Substitutions in a nanobody against an MPN domain-containing protein

The target is an MPN domain-containing protein from Coprobacillus cateniformis, possibly a single domain of it: MNKLDRIKEFLINDIHLSKEAEEVVLLIGLDTQLNMTGFFEVSRGSIEESLCVPRDVFKRLLLANASAFVIAHNHPSENPEPSLEDINNARALREASEIMGIKMVDYLIAAGDNIISFKKENIF

The starting nanobody, numbered sequentially along its chain, is: QVQLVESGGGLVRTGGSLRLSCAASGSIYGLLPIKWYRQAPGLQREWIATIIFPTFPRYASSVEGRFTGSRENEETVYLYLNNLEPEDTAVYYCEVFNFNEGRYYWGQGTQVTVSS

Predicted starting complex, target first:
């Protein structure tokens, strides 16, 4: 099982992200070999009040000495479809990651029994 | 390697309380969830709680509202058992998943016995 699949299994089976009653944004810091260096909850609550800004992401990644990261959130509705705001946020984070030199490996949405990978879906 | 040690079990009367602890050492597992399971005599091991930092802990419905987990630091997690009933009698185990190794580790367990 590759490291990305392990991250997905972890989020579903150990964290139970898809079962959160609110929208929760989680951040996984990784080193160059994709080993976890940090695990953080970045926000919790409605998507408009809990927008994930680059500052909040990268301050945690720097403290964890991460060289890469995965970010994930759930849809409490169990609708896996990314919203336009989800897509725009993912692209803004990727742009910031290029400047910071800390690679965005993927952006994941957990909904029900499903995880949607923005990388796999070619959203960025 | 991760080493896990559960402690804090004992004999209590119905309605009593105990604090279990899981002390863990080794790699960076303190950033990962610690799960609690229990196994009553003759039954399968049952998941009861997941304690993670900094997100919300999770509980099985059979113990929700009575059991509370907390993380003291990167190496120690507590599980507070309140309003204990005889049905809570079991050996309690903590488990950690070491993400970087891709392996689960378990402690030896600590016995909780609840008398009438």
């Amino acid at each position: 099982m590759n490291k990305l699949d392990r991250i997905k299994e972890f989020l579903i089976n150990d964290i139970h992200l898809s079962k959160e009653a609110e929208e929760v944004v989680l951040l996984i810091g990784l080193d160059t070999q994709l080993n976890m260096t940090g695990f953080f909850e970045v926000s919790r609550g409605s998507i408009e009040e809990s927008l994930c800004v680059p500052r909040d992401v990268f301050k945690r990644l720097l403290l964890a000495n991460a060289s890469a990261f995965v970010i994930a959130h759930n849809h409490p509705s169990e609708n896996p479809e990314p919203s336009l705001e989800d897509i725009n946020n993912a692209r803004a984070l990727r742009e910031a990651s290029e400047i910071m030199g800390i690679k965005m490996v993927d952006y994941l949405i957990a909904a029900g029994d499903n995880i949607i990978s923005f990388k796999k879906e070619n959203i960025f | 390697q991760v080493q896990l040690v559960e402690s804090g079990g004992g004999l209590v009367r119905t309605g009593g309380s105990l604090r279990l602890s899981c002390a863990a050492s080794g790699s960076i597992y303190g950033l990962l969830p610690i799960k609690w399971y229990r196994q009553a005599p003759g039954l399968q091991r049952e998941w009861i709680a997941t304690i993670i930092f900094p997100t919300f802990p999770r509980y099985a419905s059979s113990v929700e509202g009575r059991f509370t987990g907390s993380r003291e630091n990167e190496e120690t997690v507590y599980l507070y058992l309140n309003n204990l009933e005889p049905e809570d009698t079991a050996v309690y185990y903590c488990e950690v998943f070491n993400f970087n190794e891709g392996r689960y580790y378990w402690g030896q367990g600590t016995q909780v016995t609840v008398s009438s």

Every structure and outcome here is a computed view of the interface, and none comes from a laboratory measurement.

Round 1. F99D is computed to be unfavorable. In the baseline, F99 in the binder's CDR3 rests against target R6, I7 and M36, and its backbone hydrogen-bonds to R6. The variant has no reliable placement on the target. Although aspartate could in principle pair with arginine, this largely nonpolar patch probably suits a hydrophobic side chain better.

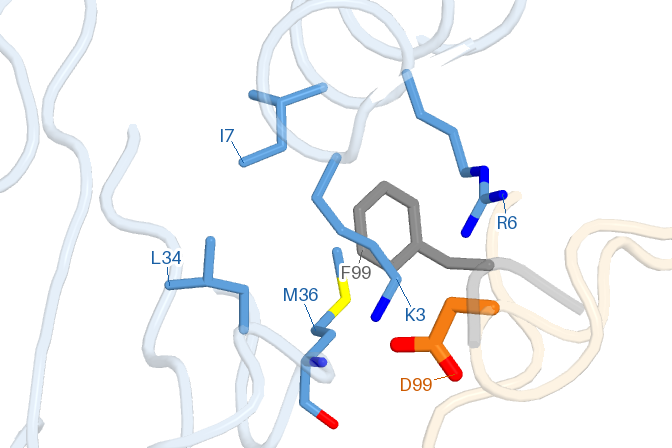
F99D laid onto the earlier pose near target R6, I7 and M36, with the old side chain gray, the new one orange and target residues blue. These views use one predicted model apiece and draw its polar contacts as dashes; the text goes by what most predictions agree on, which may be fewer bonds.

Round 2. P54E+T55V+F56I ranks worse. In the baseline's CDR2, P54 lies against target F40 and E41, T55 skims the nearby surface, and F56 leans on target R44. No dependable binding mode emerges for the variant. A new negative charge near target E41, or the loss of a ring beside R44, could be responsible, but the effects cannot be separated.

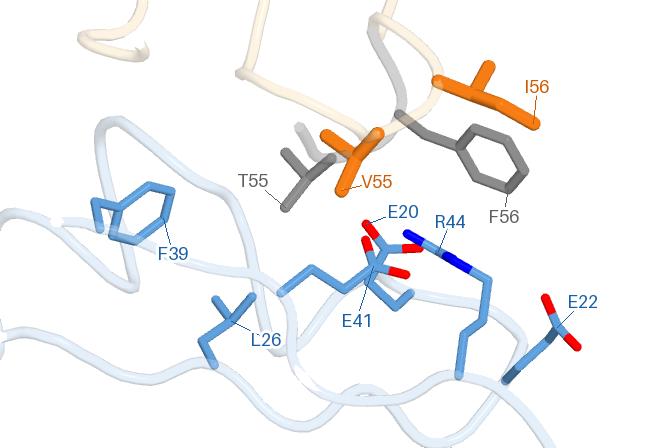
T55V and F56I laid onto the earlier pose, near target F39, E41 and R44.

Round 3. L31I+P33N is predicted to weaken binding. Both sit in the binder's CDR1, where L31 touches target G38 and P33 nestles against F10 and I15 of a target helix. The variant's position is uncertain. Asparagine brings a polar amide to that hydrophobic pair and removes proline's backbone restraint, either of which might cost it.

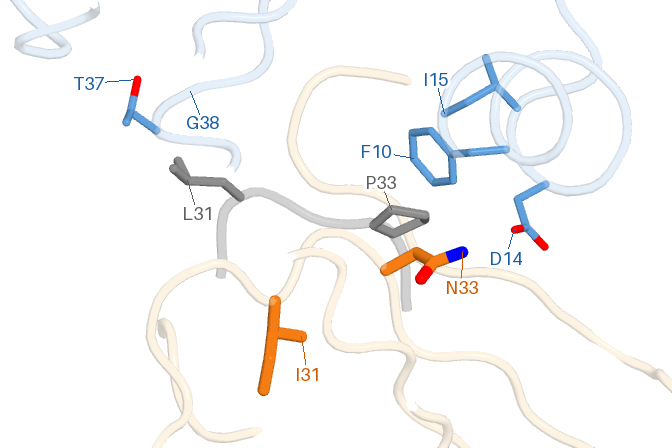
P33N and L31I, with target F10, I15 and G38.

Round 4. F99L+N100P is predicted to be harmful. Beside the hydrophobic contacts of binder F99, binder N100 lies against target N35 and hydrogen-bonds to the backbone of M36. The variant fails to settle convincingly. Leucine stays nonpolar, whereas proline cannot donate a hydrogen bond and may bend CDR3, although neither is tested alone.

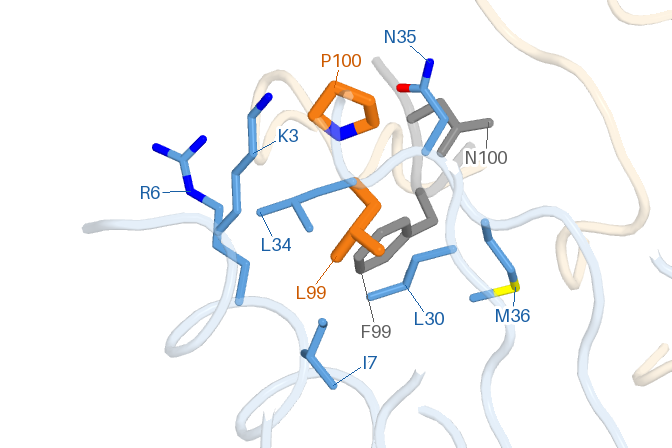
F99L and N100P, with target R6, I7, N35 and M36.

Round 5. L32F+T50D+F56G is predicted to bind more weakly. In the baseline, binder L32 contacts target M36, T50 grazes target D14, and F56 covers target R44. The new arrangement is too uncertain to read. Plausible costs include extra bulk in CDR1, a negative charge close to target D14, and the removal of the side chain that meets R44.

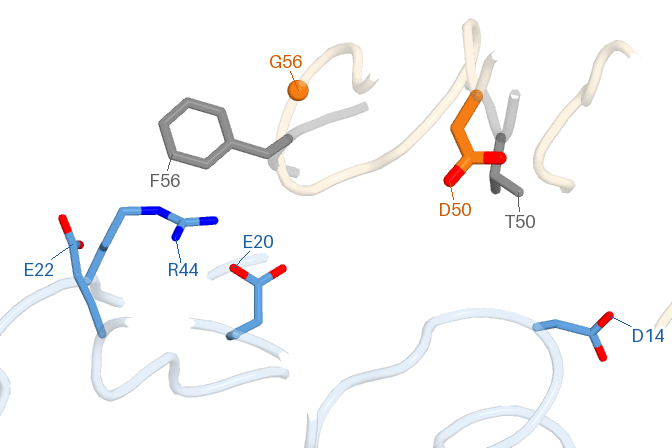
F56G and T50D, with target D14, E20 and R44.

Round 6. L31I alone is predicted to be harmless, ranking about level with the baseline, and is not kept. The binder's isoleucine gives up the contact with target G38 and only brushes F39. Binder F53 gains contacts with target L26, F39 and E41, while binder R58 loses its hydrogen bond to the target I15 backbone and binder F97 leaves target R6. These shifts seem to cancel, which points to P33N as the likelier problem in round 3.

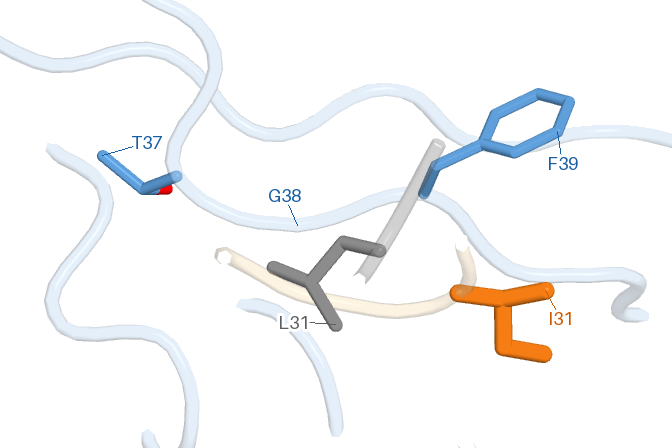
L31I, with target T37, G38 and F39.

Round 7. I28L+L31D+P33K ranks worse than the baseline. Binder I28 has no consistent contact to lose, but the other substitutions place charges where L31 meets target G38 and P33 meets target F10 and I15. The variant lacks a credible docked position. Charged groups are costly to shield from water, which may explain the result.

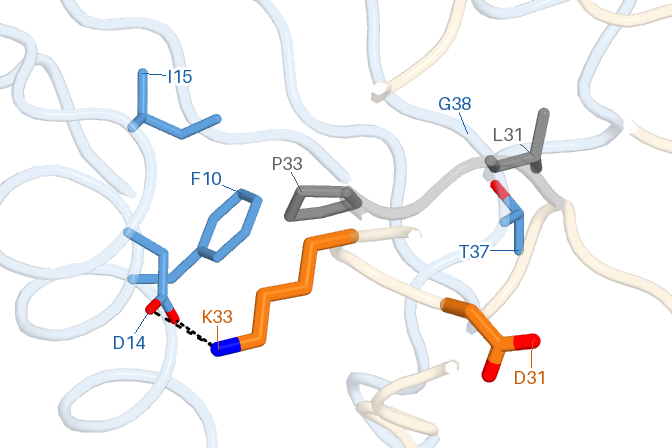
P33K and L31D, with target F10, D14, I15 and G38.

Round 8. L31Y+N100S is computed to be unfavorable. The baseline has binder L31 against target G38 and binder N100 against the target's N35–M36 loop, and neither replacement can be located with confidence. Tyrosine may be too bulky for a spot that accepts leucine or isoleucine, or serine too short to reach the loop.

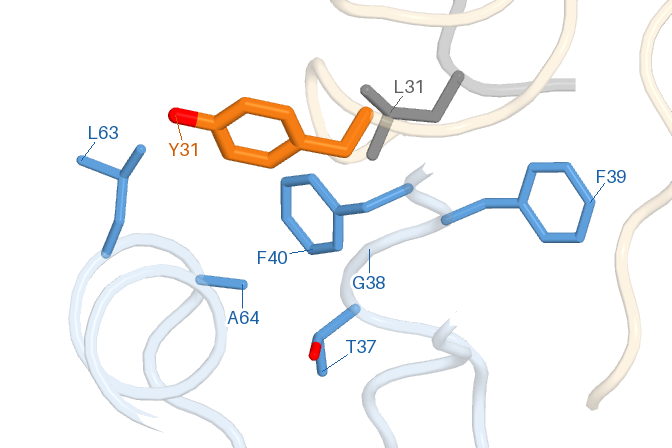
L31Y, with target T37, G38, F39 and F40.

Round 9. Y104R is predicted to strengthen binding and becomes the baseline. In the binder's CDR3, Y104 hydrogen-bonds to target D14, and arginine turns this into a salt bridge. Binder F97 also gains contact with D14, while binder R58 moves off target H16. The benefit probably comes from charge pairing: the target's aspartate, already bridged to binder K35, gains another positive partner.

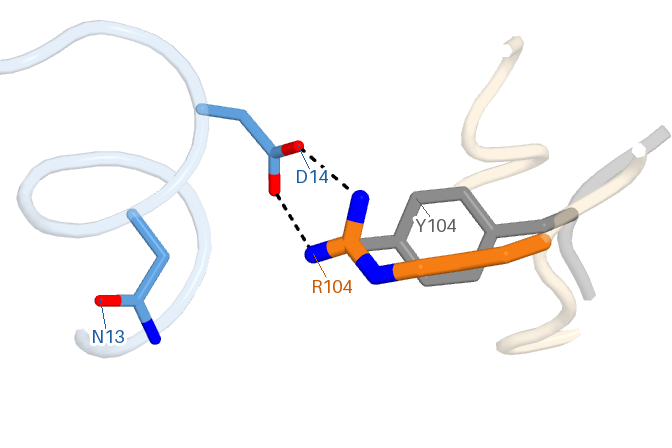
Y104R, with target N13 and D14.

Round 10. K35R+N100Q+R104Q ranks far worse. In the baseline, binder K35 and R104 form salt bridges with target D14, and K35 also hydrogen-bonds to the target N13 backbone. Binder N100 hydrogen-bonds to target R6 and M36. No trustworthy complex is found for the variant. Glutamine at 104 removes the charge just gained, and the longer side chains at 35 and 100 may also fit poorly.

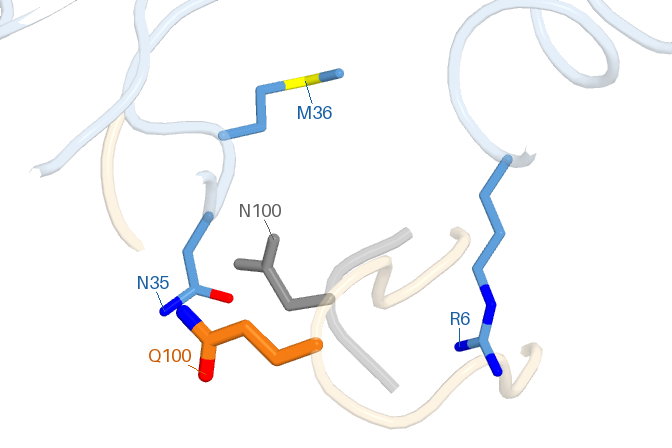
N100Q, with target R6, N35 and M36.

Round 11. F97T is predicted to bind much more weakly. The ring of F97, in the binder's CDR3, lies across target R6, F10 and D14, which line one face of a helix. With threonine, the binder has no well-defined position. This lone substitution suggests that a small, partly polar side chain cannot replace the broad surface of the ring.

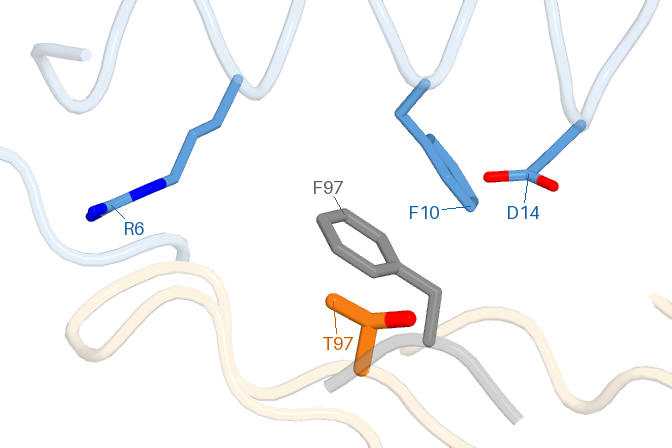
F97T, with target R6, F10 and D14.

Round 12. F99D+R104N is computed to be strongly unfavorable. It replaces the binder ring that contacts target R6, I7, F10 and M36 with a charge, and removes the positive group that binder R104 offers target D14. The docking is again unresolved. F99D is already harmful alone in round 1, and losing the salt bridge probably adds to the damage.

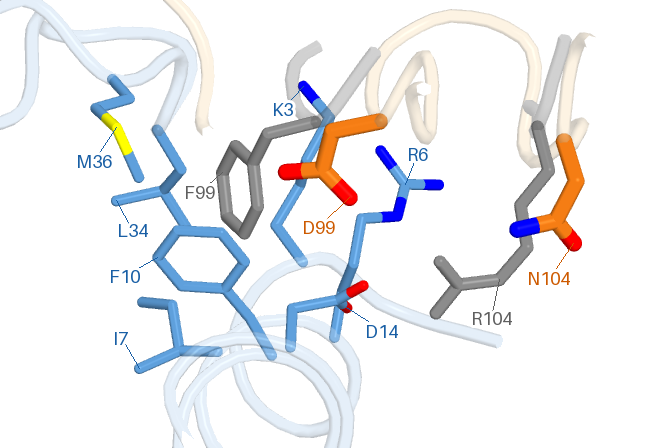
F99D and R104N laid onto the earlier pose, near target R6, F10, D14 and M36.

Round 13. E95R is predicted to weaken binding. E95, in the binder's CDR3, sits close to the like charge of target D14, so reversing it looks attractive, yet the variant has no secure placement. The contacts do not explain this. Perhaps the glutamate balances binder K35 and R104, and arginine crowds too much positive charge into one spot.

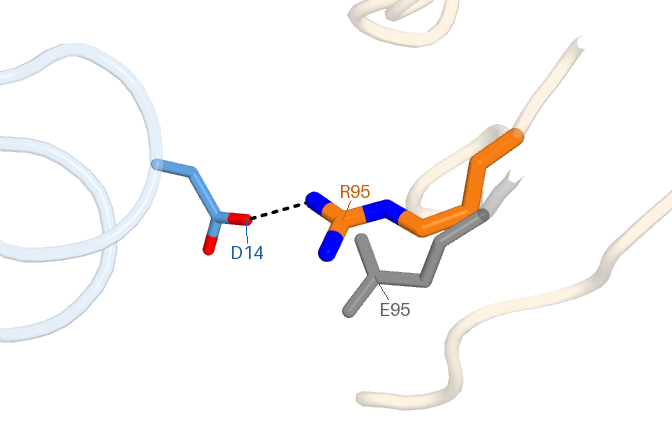
E95R, with target D14.

Round 14. T50N+F56V+N100Y ranks far below the baseline. Binder T50 only grazes target D14 and H16, but F56 rests on target R44 and N100 is hydrogen-bonded to target R6 and M36. The variant's orientation remains in doubt. Valine offers less surface than phenylalanine, and tyrosine may not fit against the target loop, though no single cause is established.

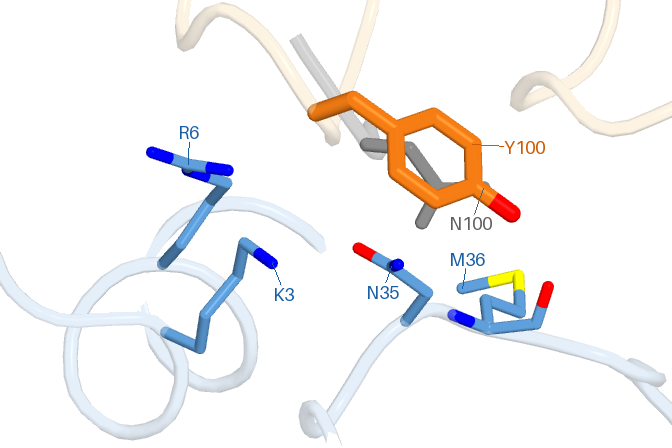
N100Y laid onto the earlier pose, near target R6, N35 and M36.

Round 15. T55G+R58K+F99V is predicted to be helpful, and all three enter the baseline. Binder V99 keeps the backbone hydrogen bond to target R6 and the contacts with R6, F10 and M36, losing I7. In CDR2, K58 preserves the salt bridge with target E20 and touches H16, while G55, like the threonine, hardly meets the target. Binder N100 gains side contact with target M36, and binder I52 leaves target F39. No one substitution earns the credit, but position 99 evidently can hold a smaller hydrophobic residue.

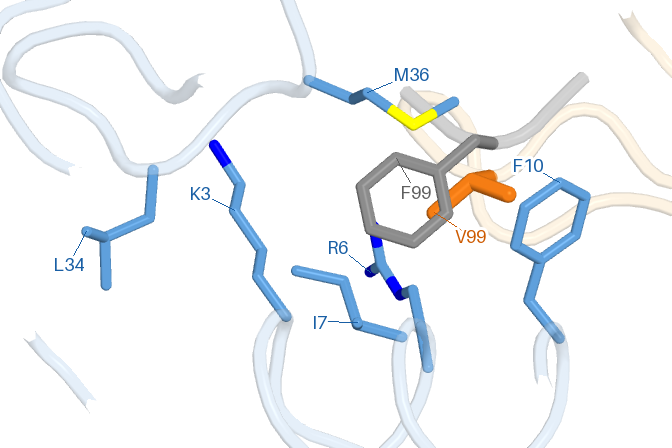
F99V, with target R6, I7, F10 and M36.

Round 16. G102T is predicted to be very harmful. Glycine and threonine at this CDR3 position both only brush target R6, but the whole binder shifts. Binder K35 loses its hydrogen bond to the target N13 backbone, L32 moves from target F10 to M36, and P33 leaves target D14. New contacts of binder L31 with target F40 and binder P33 with target F39 do not compensate. Glycine may permit a turn that a branched residue resists.

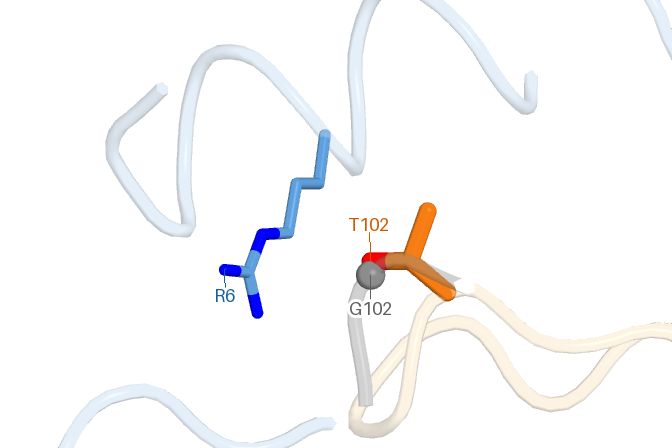
G102T, with target R6.

Round 17. Y29I+K58R is predicted to bind more tightly and is carried forward. Position 29 in the binder's CDR1 has no lasting target contact before or after. The restored R58 keeps contact with target H16 and trades the E20 salt bridge for contact with K19 and a hydrogen bond to its backbone. Binder L31 gains target M36 and G38, and binder V99 gains target I7. Arginine's reach may help, or I29 may reshape CDR1; the pair leaves this open.

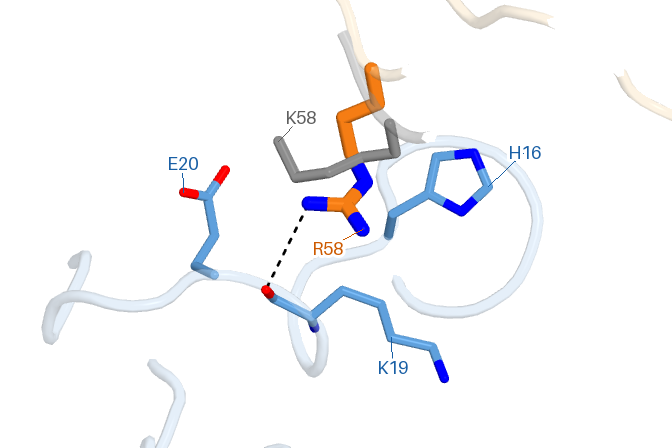
K58R, with target H16, K19 and E20.

Round 18. G55N ranks far worse. Neither residue at this CDR2 position contacts the target consistently. Elsewhere, binder L31 loses target M36, L32 loses F10 and P33 loses D14. Binder P33 and I52 gain target F39, and binder K35 gains a hydrogen bond to the target D14 backbone. The effect appears indirect, perhaps through the shape of CDR2.

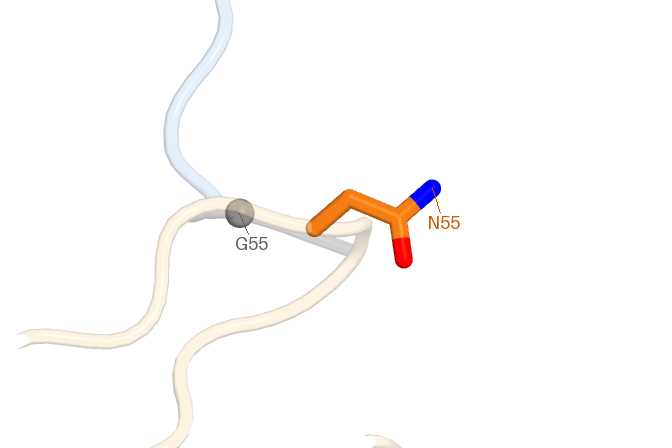
G55N, with the old binder laid onto the new pose and no target residue close enough to draw.

The best design comes from round 17 and differs from the start by Y29I+T55G+F99V+Y104R. It ranks far better than the start, although its predicted interface is only moderately confident. Its sequence is: QVQLVESGGGLVRTGGSLRLSCAASGSIIGLLPIKWYRQAPGLQREWIATIIFPGFPRYASSVEGRFTGSRENEETVYLYLNNLEPEDTAVYYCEVFNVNEGRRYWGQGTQVTVSS

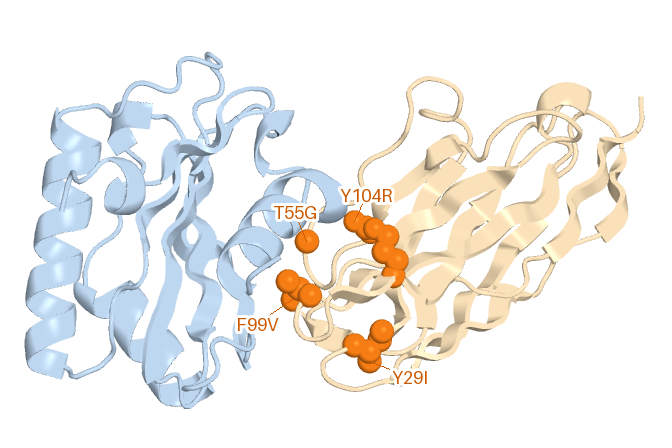
The whole final complex, with the target pale blue, the binder pale orange and side chains that differ from the start as orange spheres.

The predictions favor a binder that covers the target's R6, I7, F10 and I15, together with nearby M36, with hydrophobic side chains. That means an aromatic ring at binder position 97, a nonpolar residue such as valine at 99, proline at 33, and aliphatic residues at 31, 32 and 52. They also favor positive partners for target D14, supplied by binder K35 and R104, with Y104R the clearest individual gain.

Around this core, binder N100 hydrogen-bonds to target R6 and M36, F56 rests on target R44, and W47, T50 and R58 gather around target H16, with R58 also reaching the K19 backbone. Keeping N100 and F56 looks prudent, though both are replaced only in combinations.

The predictions argue against aspartate at binder position 99, threonine at 97, polar or charged replacements for P33, and reversing the charge of E95. They also favor keeping the final design's glycines at 55 and 102, where a substitution can be costly despite little or no contact with the target.